Interviewer: The target is a DUF1311 domain-containing protein from Rhizobium.

Target sequence: MRIVILALGIAATISSEAPTAEPDHWQKMYLSCLSADVIVNAHRSCIPPSDLFVAAESECKGSLRLADQEIEMRHALDGAKRLARTEAWRSEVEEYRKRVIAMAVEVQINKRHCP

Starting nanobody, numbered sequentially along the chain: AVQLQASGGGFVQPGGSLRLSCAASGFDASYQYSGWFRQAPGKEREFVSAIHWIFGFTYYADSVKGRFTISRDNSKNTVYLQMNSLRAEDTATYYCARSRPRYKYNPYTPEDYDVWGQGTQVTVSS

This is the structural model for those sequences.
């Protein structure tokens, strides 16, 4: 009882901070596609990094489809786990998006001299 | 252009530890993966470990999983390979490499790495 209560309490607090497990293969490929596209274009222009990210989402949609299929296949027999993993994945993407945008800002400031 | 400098190799007894470093000249946010490869005499260069620069995702060859740890220090533009529980079969020249961003690439494949450092020798012998 005590361990379960502390773990649930701690996990709820910690789960709002950062993911604890590495993404699956196609999830990693999607994130790598996003970061590559954003960073290449941050070197080429002063378009705001958040707009670059929107464009990267379109460019990388093939990898996203495979990542979504991977979640569906991995949890085909457990709809509650599938829903929970899908929600966690979307939250993880948002945290990784912040890192990509931050790096793109550094590129534009340091290498492009964007105003 | 980025230049990579690998260091930290040496002689060590079996069961010992070494830490390799790969420093890159200058800051460059355009790289995606930093990797370590090794080559023993008469053998092909083989994958050891890689790390995604932005996200920190790590990758390991099965032969080193649990014994080697890759990490990065963004402030020093440096990647490390901590090698514990070293064995004679770990003897090789170790090379660090970095990949430029591209739409599809494989962190395990040496052909997907664009910049290579000079090797550093690791010798594990009693």
């Amino acid at each position: 009882m005590r361990i379960v209560i502390l773990a649930l309490g701690i996990a709820a607090t910690i789960s709002s901070e950062a993911p604890t497990a590495e993404p699956d293969h196609w999830q990693k490929m999607y994130l790598s596609c996003l970061s590559a596209d954003v960073i290449v274009n941050a070197h080429r222009s002063c378009i705001p990094p958040s707009d670059l990210f929107v464009a990267a989402e379109s460019e990388c949609k093939g990898s996203l489809r495979l990542a979504d299929q991977e979640i569906e296949m991995r949890h085909a027999l457990d709809g509650a786990k599938r829903l929970a993993r899908t929600e966690a994945w979307r939250s993880e993407v948002e945290e990784y998006r912040k890192r990509v945008i931050a790096m793109a800002v550094e590129v534009q400031i340091n290498k492009r001299h964007c105003p | 252009a980025v230049q990579l400098q690998a260091s930290g190799g040496g002689f060590v007894q079996p069961g010992g530890s070494l830490r390799l470093s790969c420093a890159a000249s200058g800051f460059d946010a355009s790289y995606q993966y930093s990797g370590w490869f090794r080559q023993a005499p008469g053998k092909e260069r083989e994958f050891v470990s890689a790390i995604h620069w932005i996200f920190g995702f790590t990758y390991y060859a099965d032969s080193v999983k649990g014994r080697f740890t890759i990490s990065r220090d963004n402030s020093k533009n440096t990647v490390y390979l901590q090698m514990n529980s070293l064995r004679a079969e770990d003897t090789a020249t170790y090379y660090c490499a970095r990949s430029r961003p591209r739409y599809k690439y494989n962190p395990y494949t040496p052909e997907d790495y664009d910049v290579w450092g000079q090797g550093t020798q690791v010798t594990v012998s009693s």

Designer: All structures and binding effects here are computed, and it would take experiments to confirm them.

Interviewer: What do the binder mutations Phe27Trp and Ser30Arg do to complex formation?

Designer: They are predicted to leave it about the same, so the parent stays. Both sit in CDR1. Position 27 has no stable target contact with either ring, and arginine at 30 rests against target His43 just as serine does. The extra bulk finds no new partner.

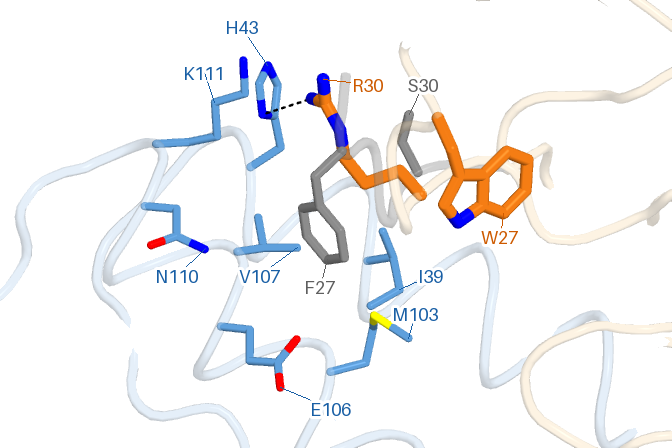
Ser30Arg and Phe27Trp near target Ile39, His43 and Lys111, with old side chains gray, new ones orange and target residues blue. In every panel, a dashed line is a polar contact in that particular model; only those that persist from model to model count as bonds in the text.

Interviewer: Is the design with Ile54Glu and Phe55Met a stronger binder than the parent?

Designer: No, it is predicted to be far weaker, with no reliable binding pose. In the parent's CDR2, Ile54 lies against target Arg99 and Met103, while Phe55 nestles among target Leu31, Ser35, Tyr96 and Val100. Bringing a charge to this largely hydrophobic patch could be costly, as could losing the ring.

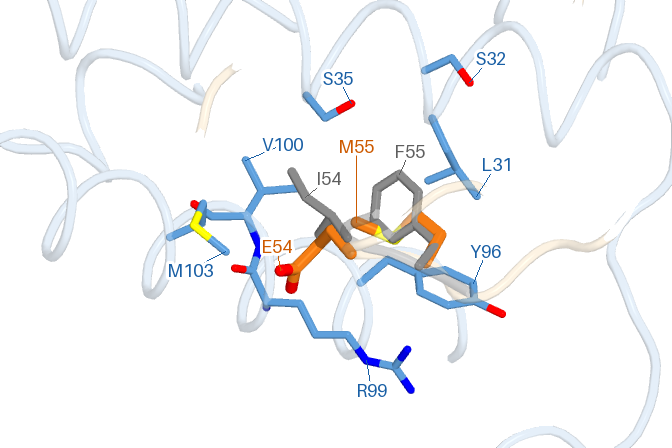
Phe55Met and Ile54Glu laid onto the parent's pose, beside target Leu31, Tyr96, Arg99, Val100 and Met103.

Interviewer: Which better describes Phe27Glu with Ile54Leu: stronger than the parent, or weaker?

Designer: Neither; predicted binding is equivalent, and the parent stays. Binder position 27 still has no lasting contact. Leu54 trades target Arg99 and Met103 for Val100, while binder Trp53 picks up Met103, so the hydrophobic packing seems simply redistributed.

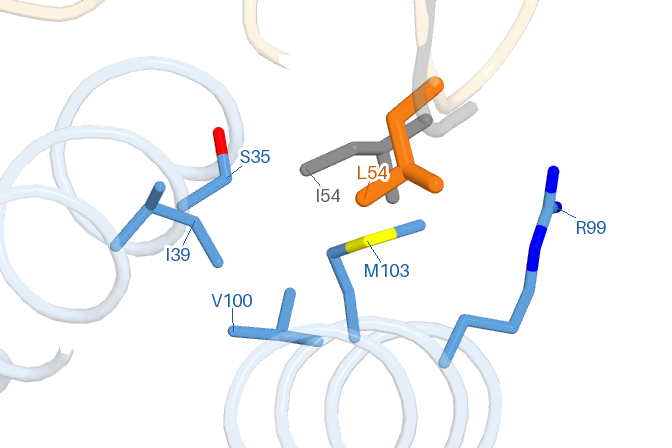
Ile54Leu beside target Arg99, Val100 and Met103.

Interviewer: Is the effect of Ser30Leu and Tyr103Arg on affinity positive, negative or null?

Designer: Positive in the prediction, and both mutations are carried forward. In CDR3, Tyr103 only leans on target Glu59. Arginine forms salt bridges with target Asp37 and Glu59 and also meets Cys33. Leu30 keeps serine's contact with target His43. Matching a positive charge to the acidic patch is a plausible reason for the gain, though the leucine may contribute too.

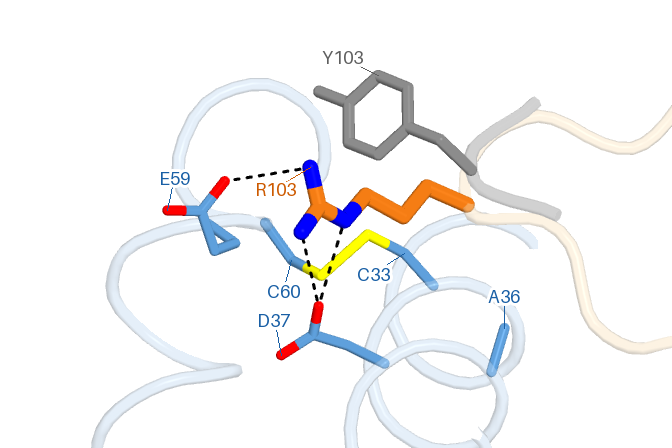
Tyr103Arg beside target Cys33, Asp37 and Glu59.

Interviewer: True or false: with Ile54Leu and Lys104Tyr, the design binds less tightly than this parent.

Designer: False; it is predicted to bind more tightly and becomes the parent. Where Ile54 rests on target Arg99 and Met103, Leu54 covers Val100 and Met103 and hydrogen-bonds to Arg99 through its own backbone. Binder Trp53, Thr58 and Tyr59 gain contacts with target Met103, Lys28 and Met29, respectively, while binder Gln32 loses its hydrogen bond to target Ser35. Neither residue at CDR3 position 104 makes a steady contact here. Since Ile54Leu brings no gain alongside Phe27Glu, it cannot take the credit alone.

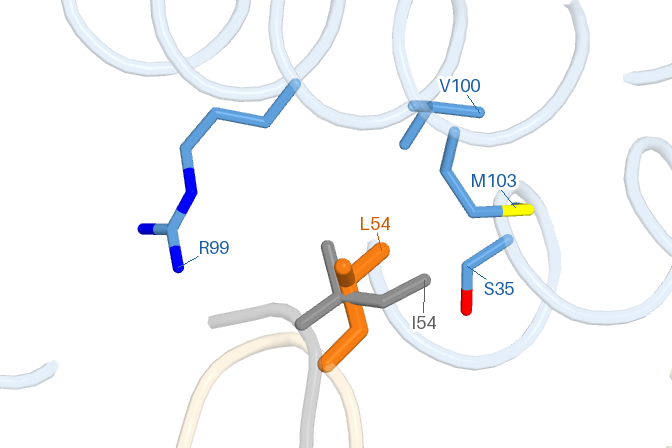
Ile54Leu among target Ser35, Arg99, Val100 and Met103.

Interviewer: How do Leu54Thr and Phe55Tyr affect complex formation?

Designer: It is predicted to be strongly disfavoured, and no dependable pose emerges. Threonine offers less hydrophobic surface than leucine for target Val100 and Met103. Tyrosine keeps the ring but adds a hydroxyl, which may be hard to accommodate by target Leu31 and Tyr96. Either change could be responsible.

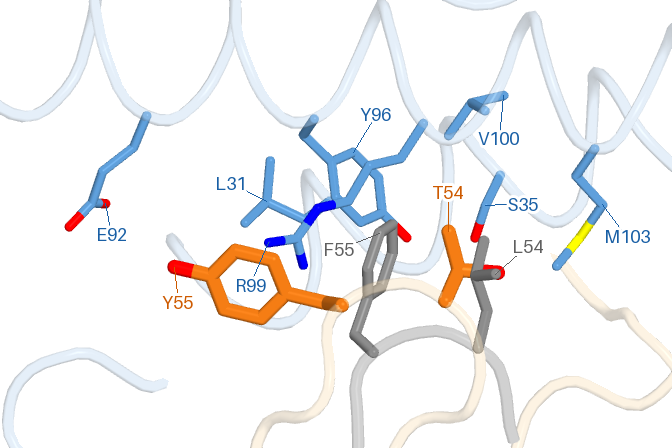
Phe55Tyr and Leu54Thr with target Leu31, Tyr96, Val100 and Met103.

Interviewer: Do Leu30Asn and Gln32Pro make a stronger binder than the parent?

Designer: No, a far weaker one is predicted, with its placement uncertain. The parent's Leu30 lies against target Ile39 and His43, and its Gln32 hydrogen-bonds to target Ser32, including the backbone. Asparagine probably suits Ile39 poorly, while proline removes the glutamine amide and may reshape CDR1.

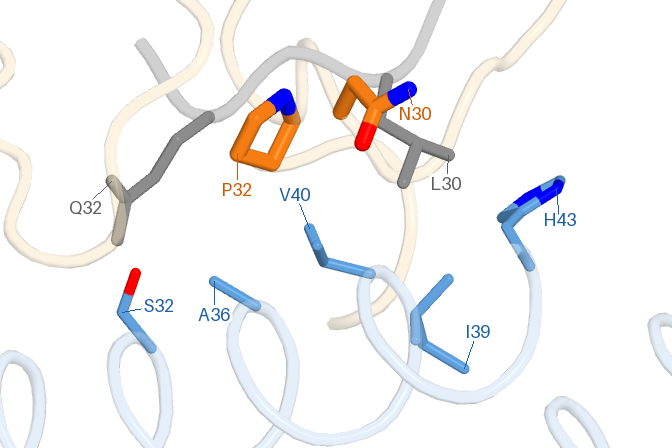
Leu30Asn and Gln32Pro near target Ser32, Ile39 and His43.

Interviewer: Is the design with Gly56Leu and Phe57Tyr better described as stronger or weaker?

Designer: Much weaker, by prediction, and it has no convincing pose. In the parent's CDR2, Gly56 only grazes target Glu22, but Phe57 fits among target Glu22, Pro23, Lys28, Leu31 and Tyr96. That site may have no room for a hydroxyl, or the loop may need glycine's flexibility.

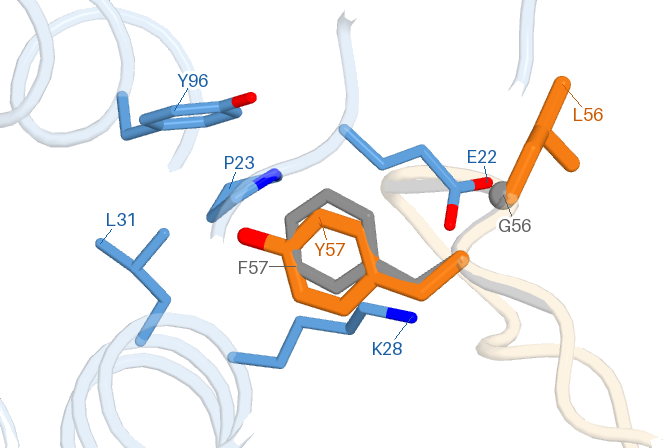
Phe57Tyr and Gly56Leu laid onto the parent's pose, beside target Glu22, Pro23, Lys28, Leu31 and Tyr96.

Interviewer: For Phe57Asn with Thr58Arg, is the effect on affinity positive, negative or null?

Designer: The computed effect is strongly negative, and the binder cannot be placed reliably. Small, polar asparagine is unlikely to replace the ring's packing against target Pro23, Leu31 and Tyr96. The backbone of the parent's Thr58 hydrogen-bonds to target Glu22 and Lys28, and a bulky arginine might disturb that close approach.

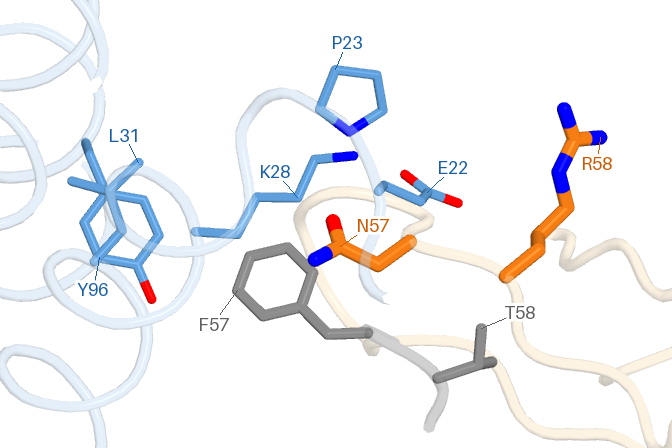
Phe57Asn and Thr58Arg near target Glu22, Pro23, Lys28 and Tyr96.

Interviewer: True or false: Gln32Arg with Tyr33Thr binds less tightly than the parent.

Designer: True, far less tightly in the prediction. Both original CDR1 residues hydrogen-bond to target Ser32, and neither replacement holds a contact. Binder Leu30 also leaves target Ile39 and His43, and binder Pro101 leaves Ile39. Binder Tyr31 instead meets target Ile39, Met103 and Val107, which suggests a rearrangement that fails to cover the losses.

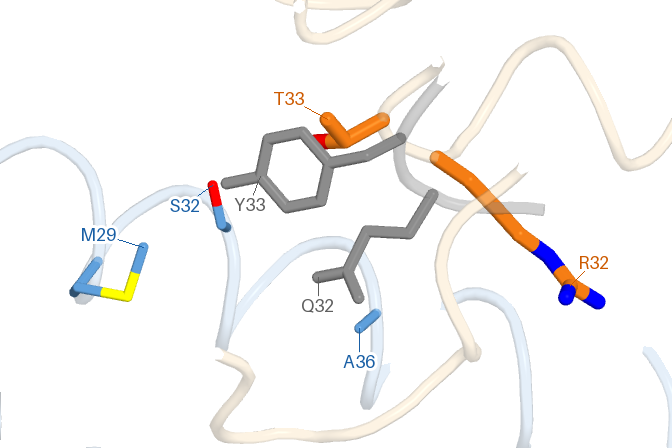
Gln32Arg and Tyr33Thr near target Met29, Ser32 and Ala36.

Interviewer: What happens to complex formation with Leu30Thr and Pro101Ala?

Designer: It is predicted to be disfavoured. Thr30 loses leucine's hold on target Ile39 and His43. In CDR3, Pro101 spans target Ala36, Ile39 and Val40, whereas alanine reaches only Ala36. Both smaller residues appear to cover less of this hydrophobic helix face, and binder Gln32's hydrogen bonds to target Ser32 disappear too.

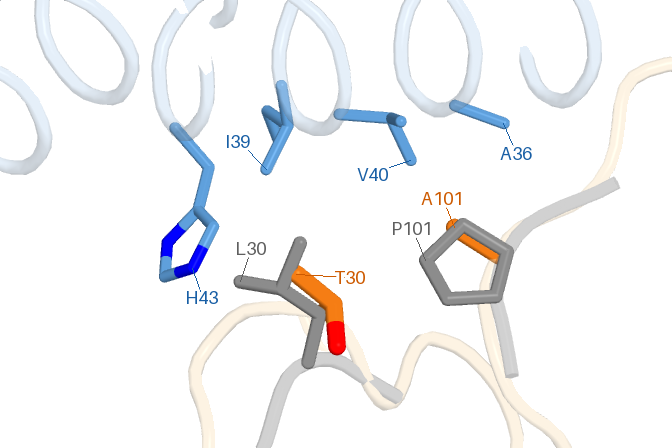
Pro101Ala and Leu30Thr beside target Ala36, Ile39, Val40 and His43.

Interviewer: Is the design with Tyr59Gln and Arg103Val stronger than the parent?

Designer: No, it is expected to be far weaker. Val103 still touches target Cys33 and Asp37 but cannot form arginine's salt bridges with target Asp37 and Glu59. In CDR2, Gln59 only brushes target Lys28 and Met29, where tyrosine packs. Binder Leu30, Gln32 and His52 each lose an interaction as well. Lost charge pairing and lost ring packing may both matter.

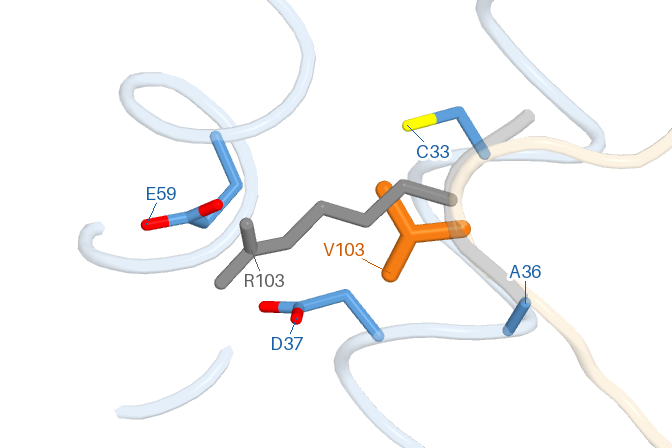
Arg103Val beside target Cys33, Asp37 and Glu59.

Interviewer: Which describes Gln32Pro with Pro101Ala, a stronger binder or a weaker one?

Designer: A weaker one, as modelled. Proline at 32 gives up the hydrogen bonds to target Ser32, and Ala101 again keeps target Ala36 without Ile39 or Val40. Binder His52 also loses its hydrogen bond to target Ser35. Neither mutation appears on its own, so their shares of the loss are unclear.

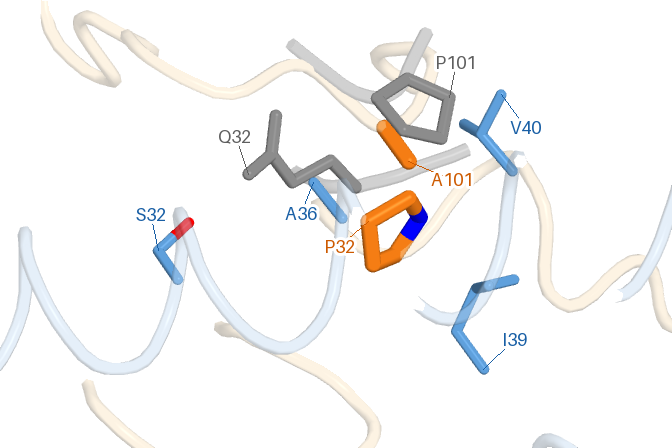
Pro101Ala and Gln32Pro near target Ser32, Ala36, Ile39 and Val40.

Interviewer: Do Gln32Ser and Phe57Tyr have a positive, negative or null effect on affinity?

Designer: A large negative effect is predicted, without a trustworthy pose. Serine may be too short to reproduce glutamine's bonds to target Ser32. Phe57Tyr again features in a steep loss, which casts suspicion on a hydroxyl near target Pro23, Leu31 and Tyr96, but another mutation accompanies it each time.

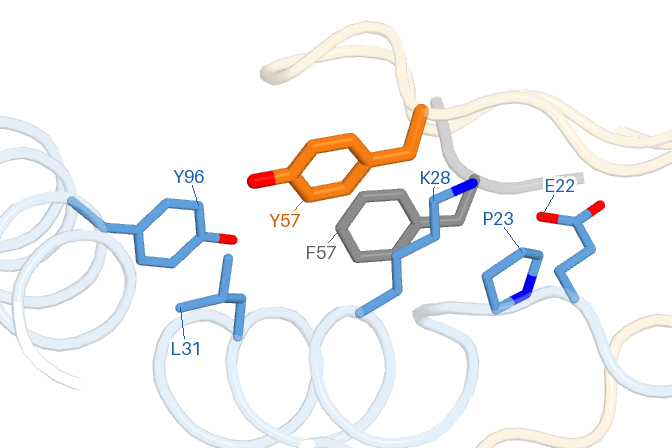
Phe57Tyr among target Pro23, Lys28, Leu31 and Tyr96.

Interviewer: True or false: Leu30Ser with Tyr108Glu binds less tightly than the parent.

Designer: True, predicted binding is weaker. Ser30 touches and hydrogen-bonds to target His43 but lacks leucine's contact with Ile39. In CDR3, Glu108 loses tyrosine's faint touch on target His25. Binder His52, Trp53 and Tyr59 also lose contacts with target Ser35, Met103 and Met29, respectively. The new hydrogen bond apparently does not compensate.

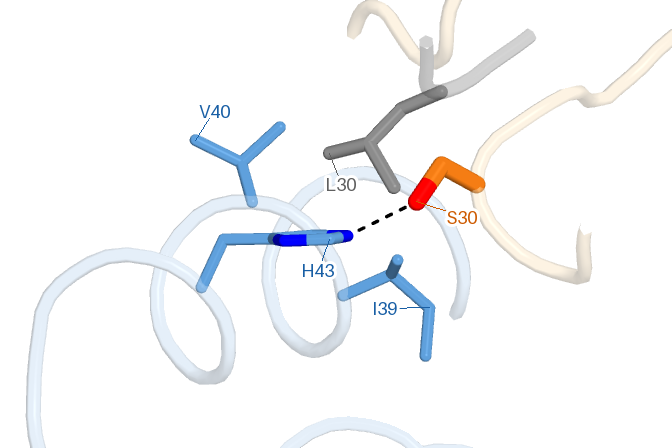
Leu30Ser beside target Ile39, Val40 and His43.

Interviewer: What is the outcome of Phe27Tyr and Tyr105Ala for complex formation?

Designer: It is predicted to be favoured, and both mutations are kept. Phe27 only skims target Lys111, and Tyr27 has no stable contact. CDR3 position 105 grazes target Met29 with either side chain. Elsewhere, binder Phe55 gains packing against target Arg99, while binder Tyr59 loses target Met29. These contacts do not clearly explain the gain.

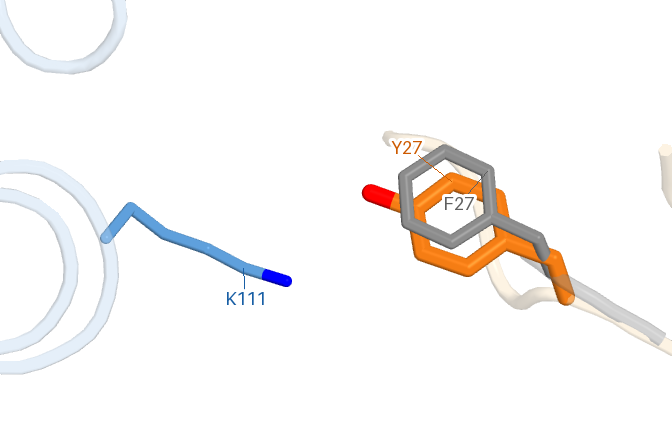
Phe27Tyr near target Lys111.

Interviewer: Which design is best overall?

Designer: This last one, which is predicted to bind far better than the starting nanobody and has a confidently modelled interface. It carries Phe27Tyr, Ser30Leu, Ile54Leu, Tyr103Arg, Lys104Tyr and Tyr105Ala.

Final sequence: AVQLQASGGGFVQPGGSLRLSCAASGYDALYQYSGWFRQAPGKEREFVSAIHWLFGFTYYADSVKGRFTISRDNSKNTVYLQMNSLRAEDTATYYCARSRPRRYANPYTPEDYDVWGQGTQVTVSS

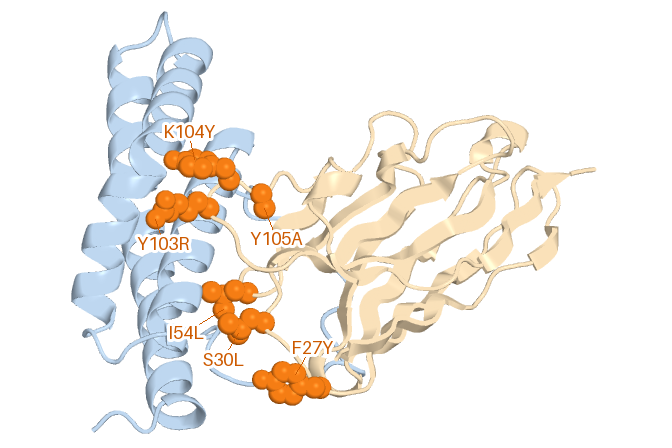
The whole final complex, with the target pale blue, the binder pale orange and side chains that differ from the start as orange spheres.

Interviewer: What does this target want from a binder?

Designer: The predictions favour a hydrophobic CDR2. Trp53 and Leu54 together cover target Ile39, Val100 and Met103, while phenylalanines at 55 and 57 meet target Leu31 and Tyr96. Around them, binder His52 hydrogen-bonds to target Ser35, Thr58 bonds to target Glu22 and Lys28, and the Tyr59 ring lies against Lys28.

In CDR1, they favour leucine at 30 against target Ile39 and His43, with Gln32 and Tyr33 supplying hydrogen bonds to target Ser32. In CDR3, they favour Pro101 against target Ala36 and Val40, and a positively charged Arg103 paired with target Asp37 and Glu59. In the final model, binder Tyr104 also reaches target Cys33 and the backbone of Glu59. Binder position 27 appears tolerant.

They argue against adding polarity at binder positions 54, 55 and 57, putting small or polar residues at 30, shrinking 101, or giving up the hydrogen bonds at 32 and 33, the ring at 59 or the charge at 103. Because the mutations come in pairs, each single-position preference remains an inference.